Q: How can a binder grip a long stretch of helices lined with leucines, phenylalanines and alanines, with charged and polar groups scattered among them? That is the problem posed by this phasin protein from Caballeronia.

Target: MAKDLDLKELASLIGSASVEFACASQSFTDISALFNALGALADEPSLVQRLAGLGARMSESNAAAYEEEGATYREHSVGLAESIRPVDAQEVKHA

Starting minibinder: SDEEQIEIVSKFIKKIKELKAEKEEELEELEEEGGEDGEEEAEKLKKLILQLDIKEILFKQQESPLKRIAKLKEKIKKYLFEN

This is the structural model for those sequences.
Amino acid sequence: MAKDLDLKELASLIGSASVEFACASQSFTDISALFNALGALADEPSLVQRLAGLGARMSESNAAAYEEEGATYREHSVGLAESIRPVDAQEVKHA
Amino acid sequence: SDEEQIEIVSKFIKKIKELKAEKEEELEELEEEGGEDGEEEAEKLKKLILQLDIKEILFKQQESPLKRIAKLKEKIKKYLFEN
């Protein structure tokens, strides 16, 4: 029915978002590693070194936040998919 | 929020561009004045400018994931509001 189609589209969209959050988390992890590598290079003013440290910490914080948010969105996507399964699937949970 | 993080990244990019412009001007002044004594200092400035370029790129790389995520969240909010 129309409401079931909306729930399927929402589950798919949330699932897609969870994948994008995981990809973003990995990107921020890589960026943090690059900022850390730059910060390990000596010979720059302390302000410029602190920019590398700030970039690394910001990227690390974003990586952790989006990893958590991606997991949350994945749980919601799975929960929505379970709520719209046919009756036969109710006796056998997502096996 | 994602929008707050985008604004913070933009402010850091702006600051890095300002620092870069300052160092590029210092380098130009050293090269115009010449002098063998300033050659080592000019090489230090070139290295610093390169490091600032790389940092600017890394901060800019954060913008694309943040903007994509913000768009996806808005799309999901619309579906939730409608249902």
């Amino acid at each position: 029915m129309a409401k079931d189609l909306d729930l399927k589209e929402l589950a798919s969209l949330i699932g897609s978002a969870s994948v994008e959050f995981a990809c973003a988390s990995q990107s921020f992890t890589d960026i943090s590693a690059l900022f850390n590598a730059l910060g390990a290079l000596a010979d720059e003013p302390s302000l410029v070194q602190r920019l590398a440290g700030l970039g690394a910490r910001m990227s690390e914080s974003n990586a952790a936040a989006y990893e958590e948010e991606g997991a949350t969105y994945r749980e919601h996507s799975v929960g929505l998919a379970e709520s719209i399964r046919p009756v036969d699937a109710q006796e056998v949970k997502h096996a | 929020s994602d929008e707050e993080q985008i604004e913070i990244v933009s402010k850091f990019i702006k600051k890095i561009k300002e620092l870069k412009a300052e160092k590029e001007e210092e380098l130009e002044e050293l090269e115009e004045e010449g002098g063998e004594d300033g050659e080592e200092e000019a090489e230090k400035l070139k290295k610093l400018i390169l490091q600032l370029d790389i940092k600017e790129i890394l901060f800019k790389q954060q913008e694309s994931p943040l903007k994509r995520i913000a768009k996806l969240k808005e799309k999901i909010k619309k579906y939730l509001f409608e249902n």

A: It has to cover the hydrocarbon surface closely while accommodating the polar groups. The 83-residue starting design lays its second helix along the site, with the first helix alongside part of it. All structures and changes in binding here are computed, not measured. Each mutant is compared with the reference, the best design so far.

Q: What does Q62D, in the binder's second helix, do?

A: It is predicted to be strongly deleterious. Q62 rests against target F28 and I31 and hydrogen-bonds to target S59, whereas the mutant has no reliable placement. Aspartate is shorter and charged, and stripping water from a carboxylate among such oily neighbours is probably costly. The starting design remains the reference.

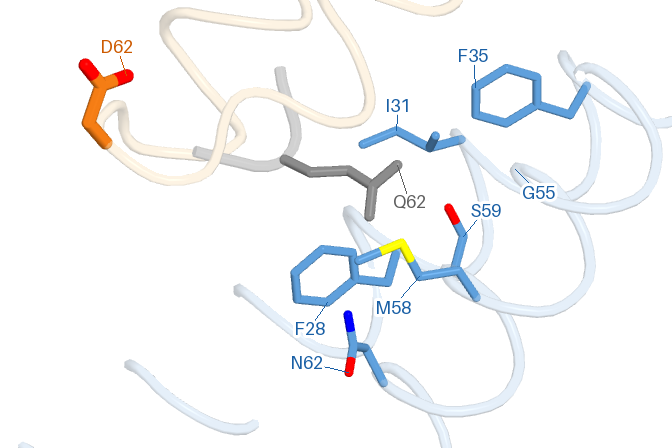
Q62D laid onto the reference pose near target F28, I31 and S59, with the old side chain gray, the new one orange and target residues blue. These views use one predicted model apiece and draw its polar contacts as dashes; the text counts only contacts that most of the models share.

Q: And V9Y, in the first helix?

A: This mutant is predicted to bind worse, so valine stays. V9 touches target M58, but with tyrosine the complex is too uncertain to read. The large ring may not fit where the compact valine sits.

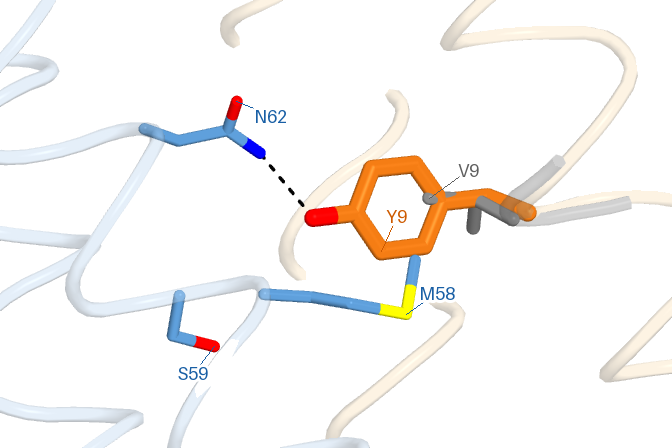
V9Y beside target M58, S59 and N62.

Q: What about L19A?

A: Predicted affinity is lower, and the edit is dropped. Binder L19 lies against target L47, and the mutant's position is unresolved. A methyl group probably cannot replace the leucine's packing, whether against the target or within the binder.

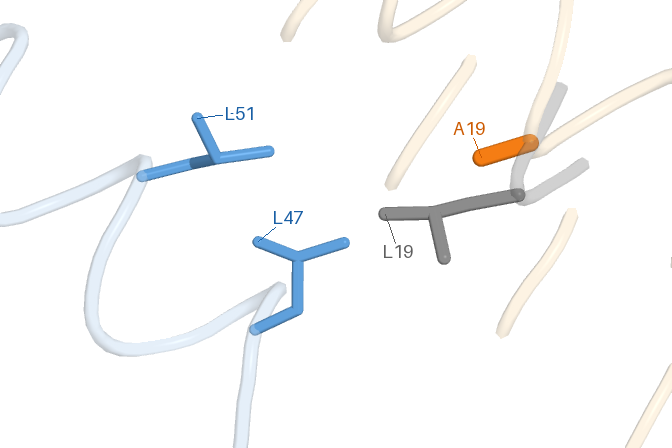
L19A with target L47 and L51.

Q: How does L48F fare?

A: It is a predicted loss, so leucine remains. L48, in the binder's second helix, meets target P45 and V48 where a loop joins a helix. The mutant settles into no clear arrangement, and a rigid ring may be awkward at this corner.

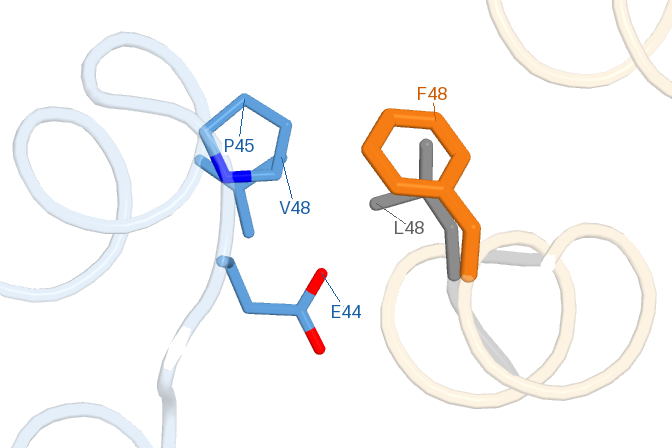
L48F near target E44, P45 and V48.

Q: What happens with V9R?

A: It is predicted to be severely damaging and is discarded. No dependable structure shows what replaces valine's contact with target M58. Tyrosine and arginine are both much larger than valine, which suggests limited room, and arginine's charge may add a further penalty.

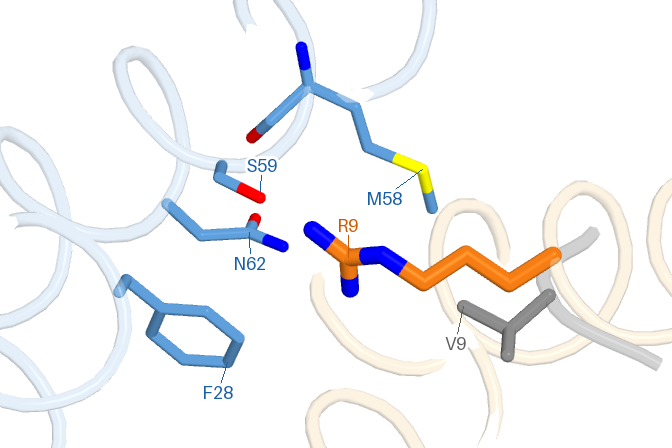
V9R laid onto the reference pose, with target F28, M58, S59 and N62.

Q: And I8V, next door?

A: That is predicted to be neutral. Valine reaches target M58 just as isoleucine does, so the extra carbon seems dispensable. Far away, binder Y79 picks up target L5, but the reference is unchanged.

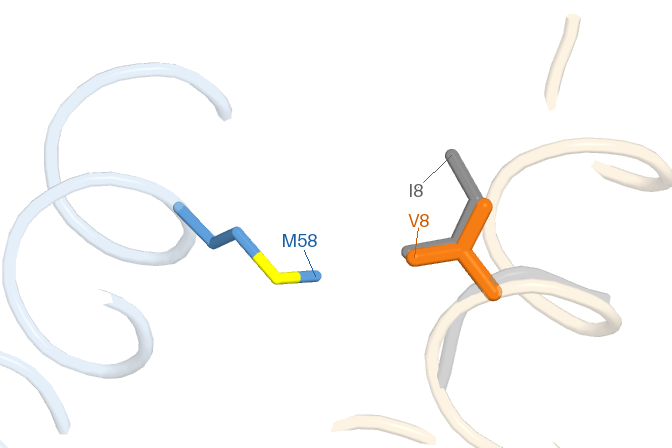
I8V against target M58.

Q: What does E22A do?

A: Predicted affinity is about the same, and the edit is not kept. Neither glutamate nor alanine at this position in the binder's first helix makes a lasting contact with the target, so the charge apparently matters little.

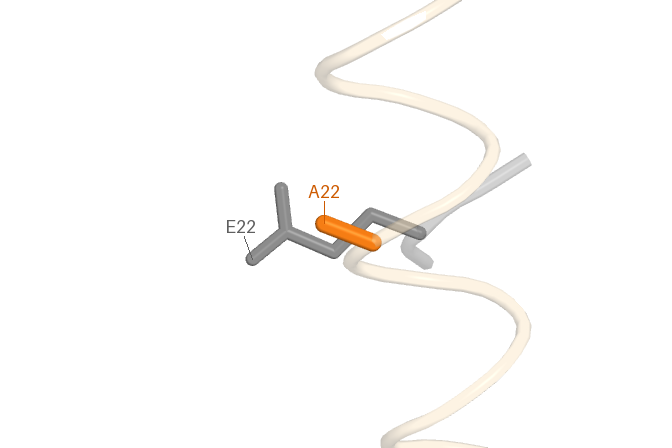
E22A, with no target residue close enough to be drawn.

Q: How about F59M?

A: It is predicted to be tolerated, without displacing the reference. Binder F59 covers target F35 and G55; methionine keeps F35 and trades G55 for target M58. Binder F12 now reaches G55, binder Q62 gains contacts with target S59 and N62, and binder V9 loses M58. A flexible hydrophobic chain seems able to stand in for the ring as its neighbours adjust.

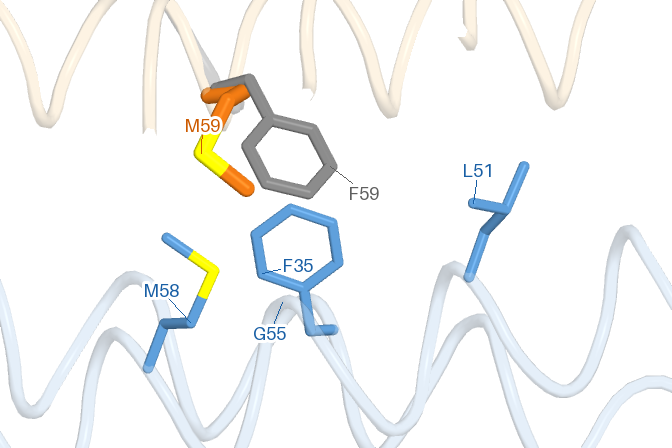
F59M among target F35, L51, G55 and M58.

Q: And I76G?

A: The mutant is predicted to bind worse and is set aside. I76, late in the binder's second helix, sits against target L13 and Y73, while the glycine version has no trustworthy docking. Glycine removes the hydrophobic side chain and tends to loosen helices, and either could be responsible.

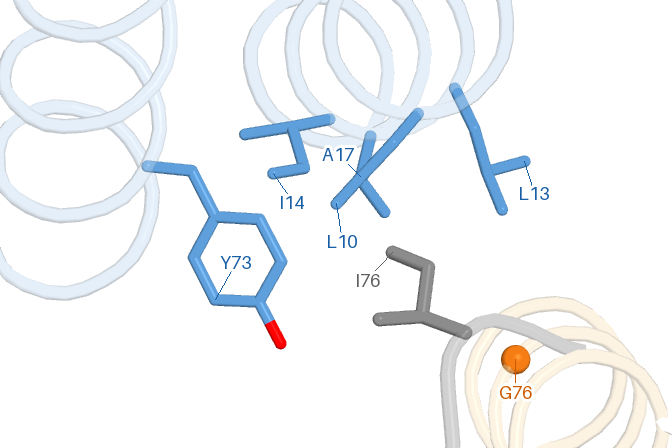
I76G with target L10, L13, A17 and Y73.

Q: What comes of L58F?

A: A large predicted loss, so leucine is retained. Binder L58 nestles against target L34 and F35, and with phenylalanine the placement becomes uncertain. Since both residues are hydrophobic, shape is the likelier problem: a broad, flat ring may not fit where a branched chain does.

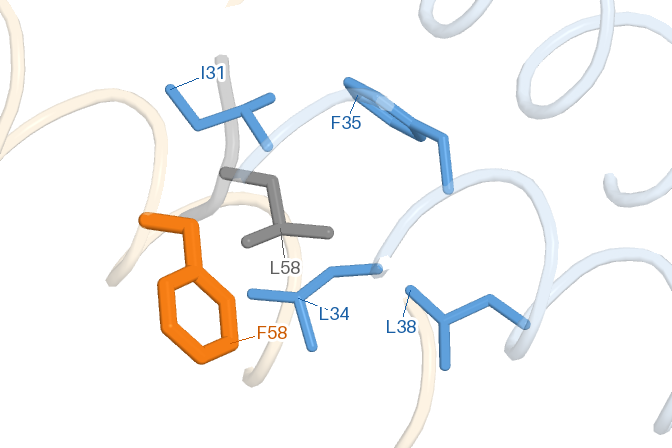
L58F near target I31, L34, F35 and L38.

Q: What about D2F, near the binder's N-terminus?

A: It is predicted to be deleterious and is not adopted. D2 hydrogen-bonds to target Y66, which a phenylalanine side chain cannot do, and the mutant gives no clear complex. Aspartate also suits the start of a helix, so the cause may lie partly within the binder.

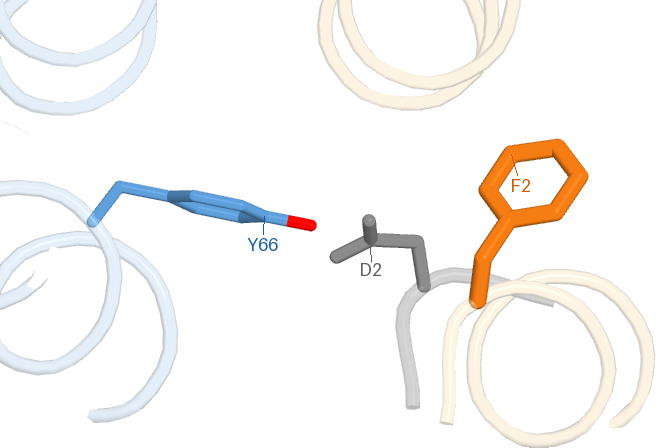
D2F beside target Y66.

Q: And I69Y?

A: Predicted affinity is lower, so isoleucine stays. Binder I69 fits among target F21, A24 and Y66. The mutant's contacts cannot be read with confidence, but another ring may crowd a space already flanked by aromatic side chains.

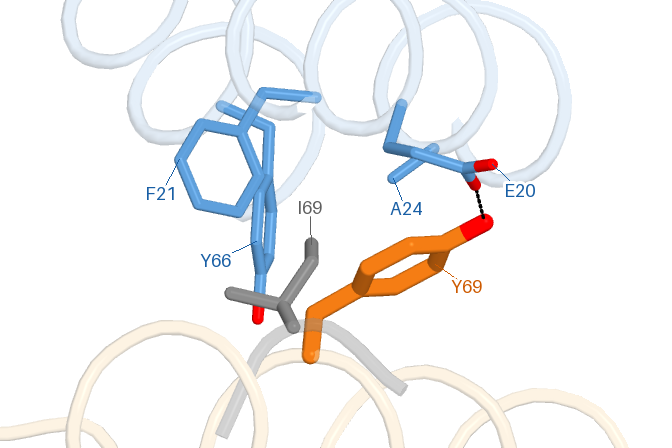
I69Y among target E20, F21, A24 and Y66.

Q: How does Q62M fare?

A: It is predicted to be highly beneficial, and this mutant becomes the reference. Methionine gives up glutamine's hydrogen bond to target S59, keeps target F28 and I31, and adds target F35 and M58. Together with the aspartate result, this suggests a hydrophobic hollow that suits a long, flexible, uncharged chain.

The surroundings shift too. Binder Q5 gains a hydrogen bond to target N62, and binder Q61 and P65 reach target I31 and S27, respectively. Binder V9 and F12 lose target M58, and binder K55 loses target F35.

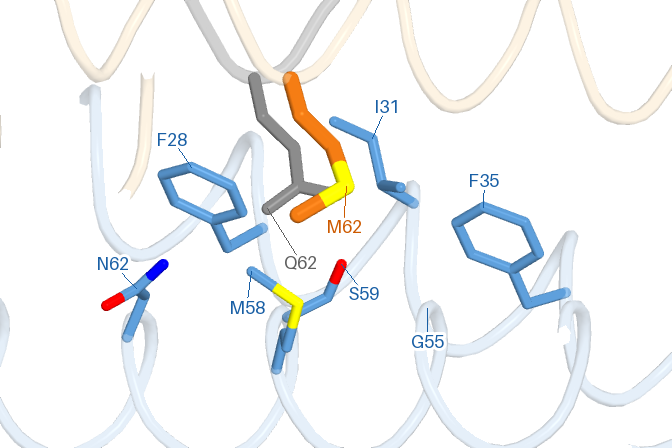
Q62M with target F28, I31, F35, M58 and S59.

Q: What does I69F do on this reference?

A: It is predicted to bind far worse and is rejected. Isoleucine's fit among target F21, A24 and Y66 gives way to an ill-defined complex. Phenylalanine lacks tyrosine's hydroxyl, so the ring they share is the likely difficulty.

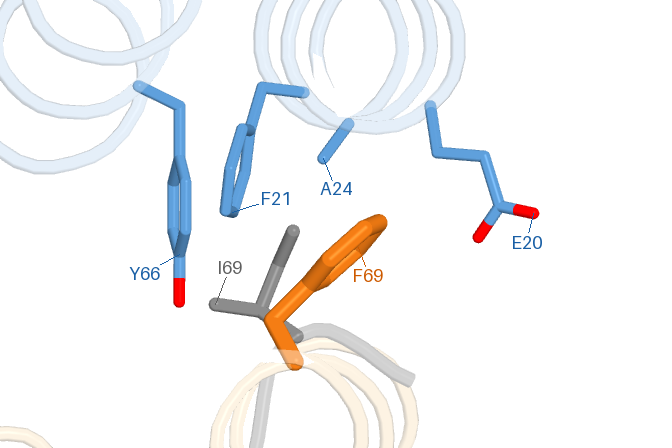
I69F near target E20, F21, A24 and Y66.

Q: And L48R?

A: This edit is predicted to be neutral and is not carried forward. Leucine touches target P45 and V48, while arginine holds no persistent contact, and binder I16 also slips off target L51. Leucine's packing thus seems expendable on this reference. Perhaps a flexible arginine can turn toward water in a way that phenylalanine's ring cannot.

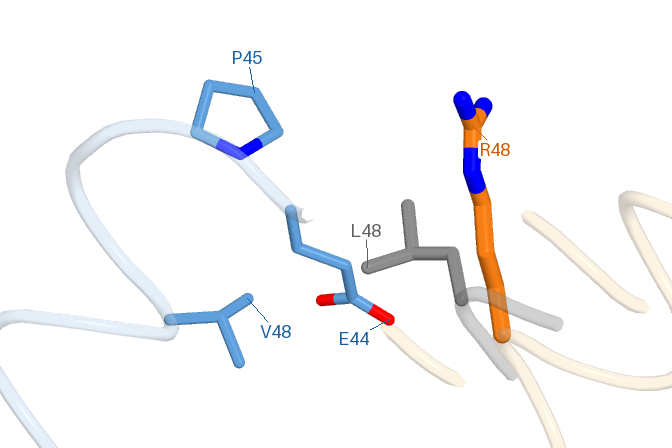
L48R beside target E44, P45 and V48.

Q: What about I16V?

A: Predicted binding is essentially unchanged, as is the reference. Binder I16 leans on target L51, which the shorter valine only grazes. Binder L19 regains target L47, possibly making up the difference.

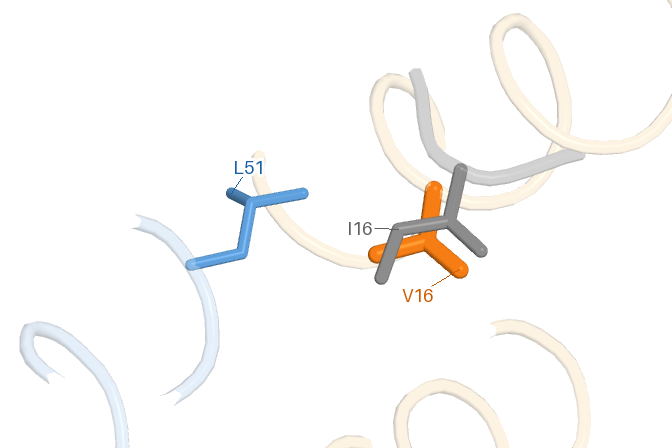
I16V next to target L51.

Q: How does E82D, near the binder's C-terminus, turn out?

A: It is predicted to be tolerated, with no advantage, so glutamate stays. E82 has no steady partner in the reference. D82 makes a backbone hydrogen bond with target K3, while binder I16 loses target L51. A bond between chain ends that are probably mobile may be worth little.

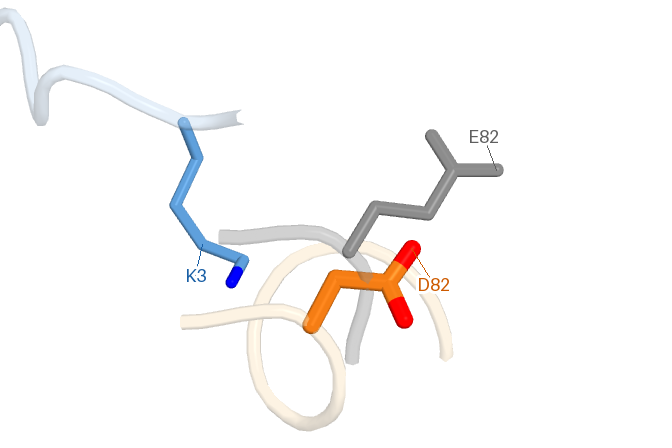
E82D with target K3.

Q: And K73H?

A: It is predicted to be advantageous and joins Q62M in the reference. In the previous reference, binder K73 rests on target F21 without the salt bridge to target E69 seen in the starting design. Histidine keeps F21 and hydrogen-bonds to E69, so its polar ring plausibly suits both an aromatic and an acidic neighbour.

Elsewhere, binder L48, Q51 and F59 gain target E44, L38 and L51, respectively. Binder D2 loses its bond to target Y66, binder I16 loses L51, and binder M62 loses target F35. The predicted gain may therefore not be wholly local.

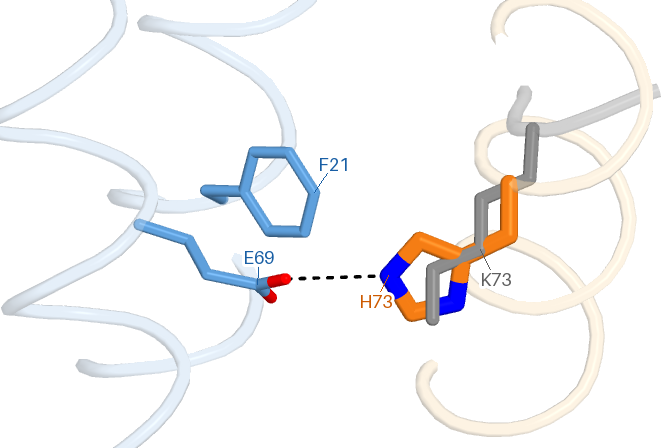
K73H beside target F21 and E69.

Q: What does L72V do?

A: Predicted affinity hardly moves, and leucine is kept. Both side chains touch target A17, E20 and F21, so the smaller one apparently covers this patch well enough.

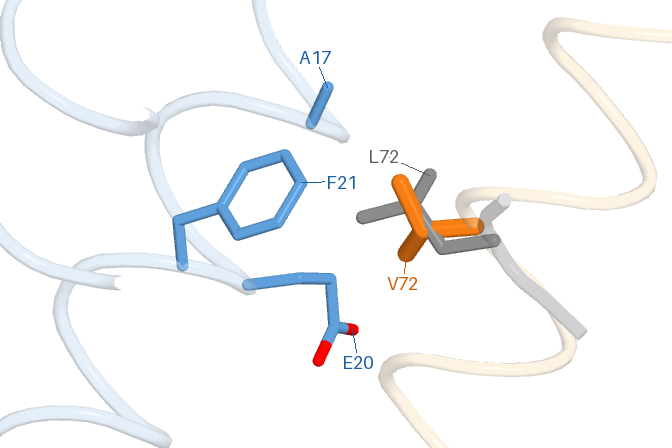
L72V against target A17, E20 and F21.

Q: Which design comes out best overall?

A: The one carrying Q62M and K73H. It is predicted to bind far better than the starting design, and its modelled interface is confident.

Final design: SDEEQIEIVSKFIKKIKELKAEKEEELEELEEEGGEDGEEEAEKLKKLILQLDIKEILFKQMESPLKRIAKLHEKIKKYLFEN

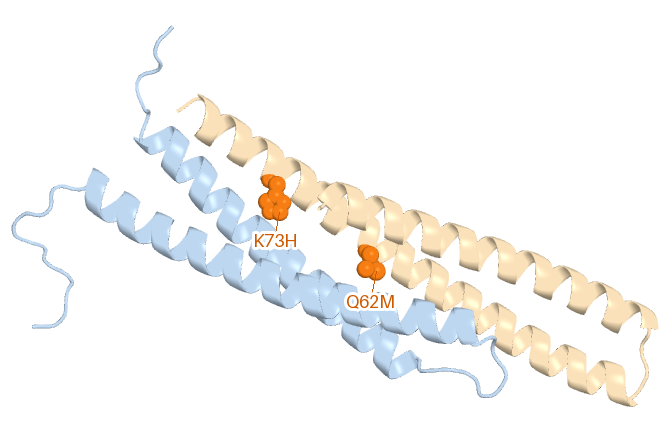
The whole final complex, with the target pale blue, the binder pale orange and the side chains that differ from the start as orange spheres.

Q: What does this target want from a binder?

A: The predictions favor a closely fitted hydrophobic stripe along the binder's second helix. At its centre they favor methionine at binder position 62, against target F28, I31 and M58. They prefer leucine at 58 against target L34 and F35, isoleucine at 69 among target F21, A24 and Y66, and isoleucine over glycine at 76 near target Y73. Binder position 59 accepts phenylalanine or methionine, and 72 accepts leucine or valine.

Beside this stripe, the predictions favor histidine at binder position 73, meeting target F21 and E69. The modelled interface also has salt bridges from binder K55, R68 and E82 to target E44, E20 and K3, respectively, though no edit isolates their value. In the first helix, a compact residue at 9 and leucine at 19 are preferred, while 8 and 16 tolerate valine.

The predictions argue against aspartate at binder position 62, tyrosine or arginine at 9, aromatic replacements at 2, 48, 58 and 69, and stripping back the side chains at 19 and 76. Added hydrophobic surface appears to help only where its shape fits.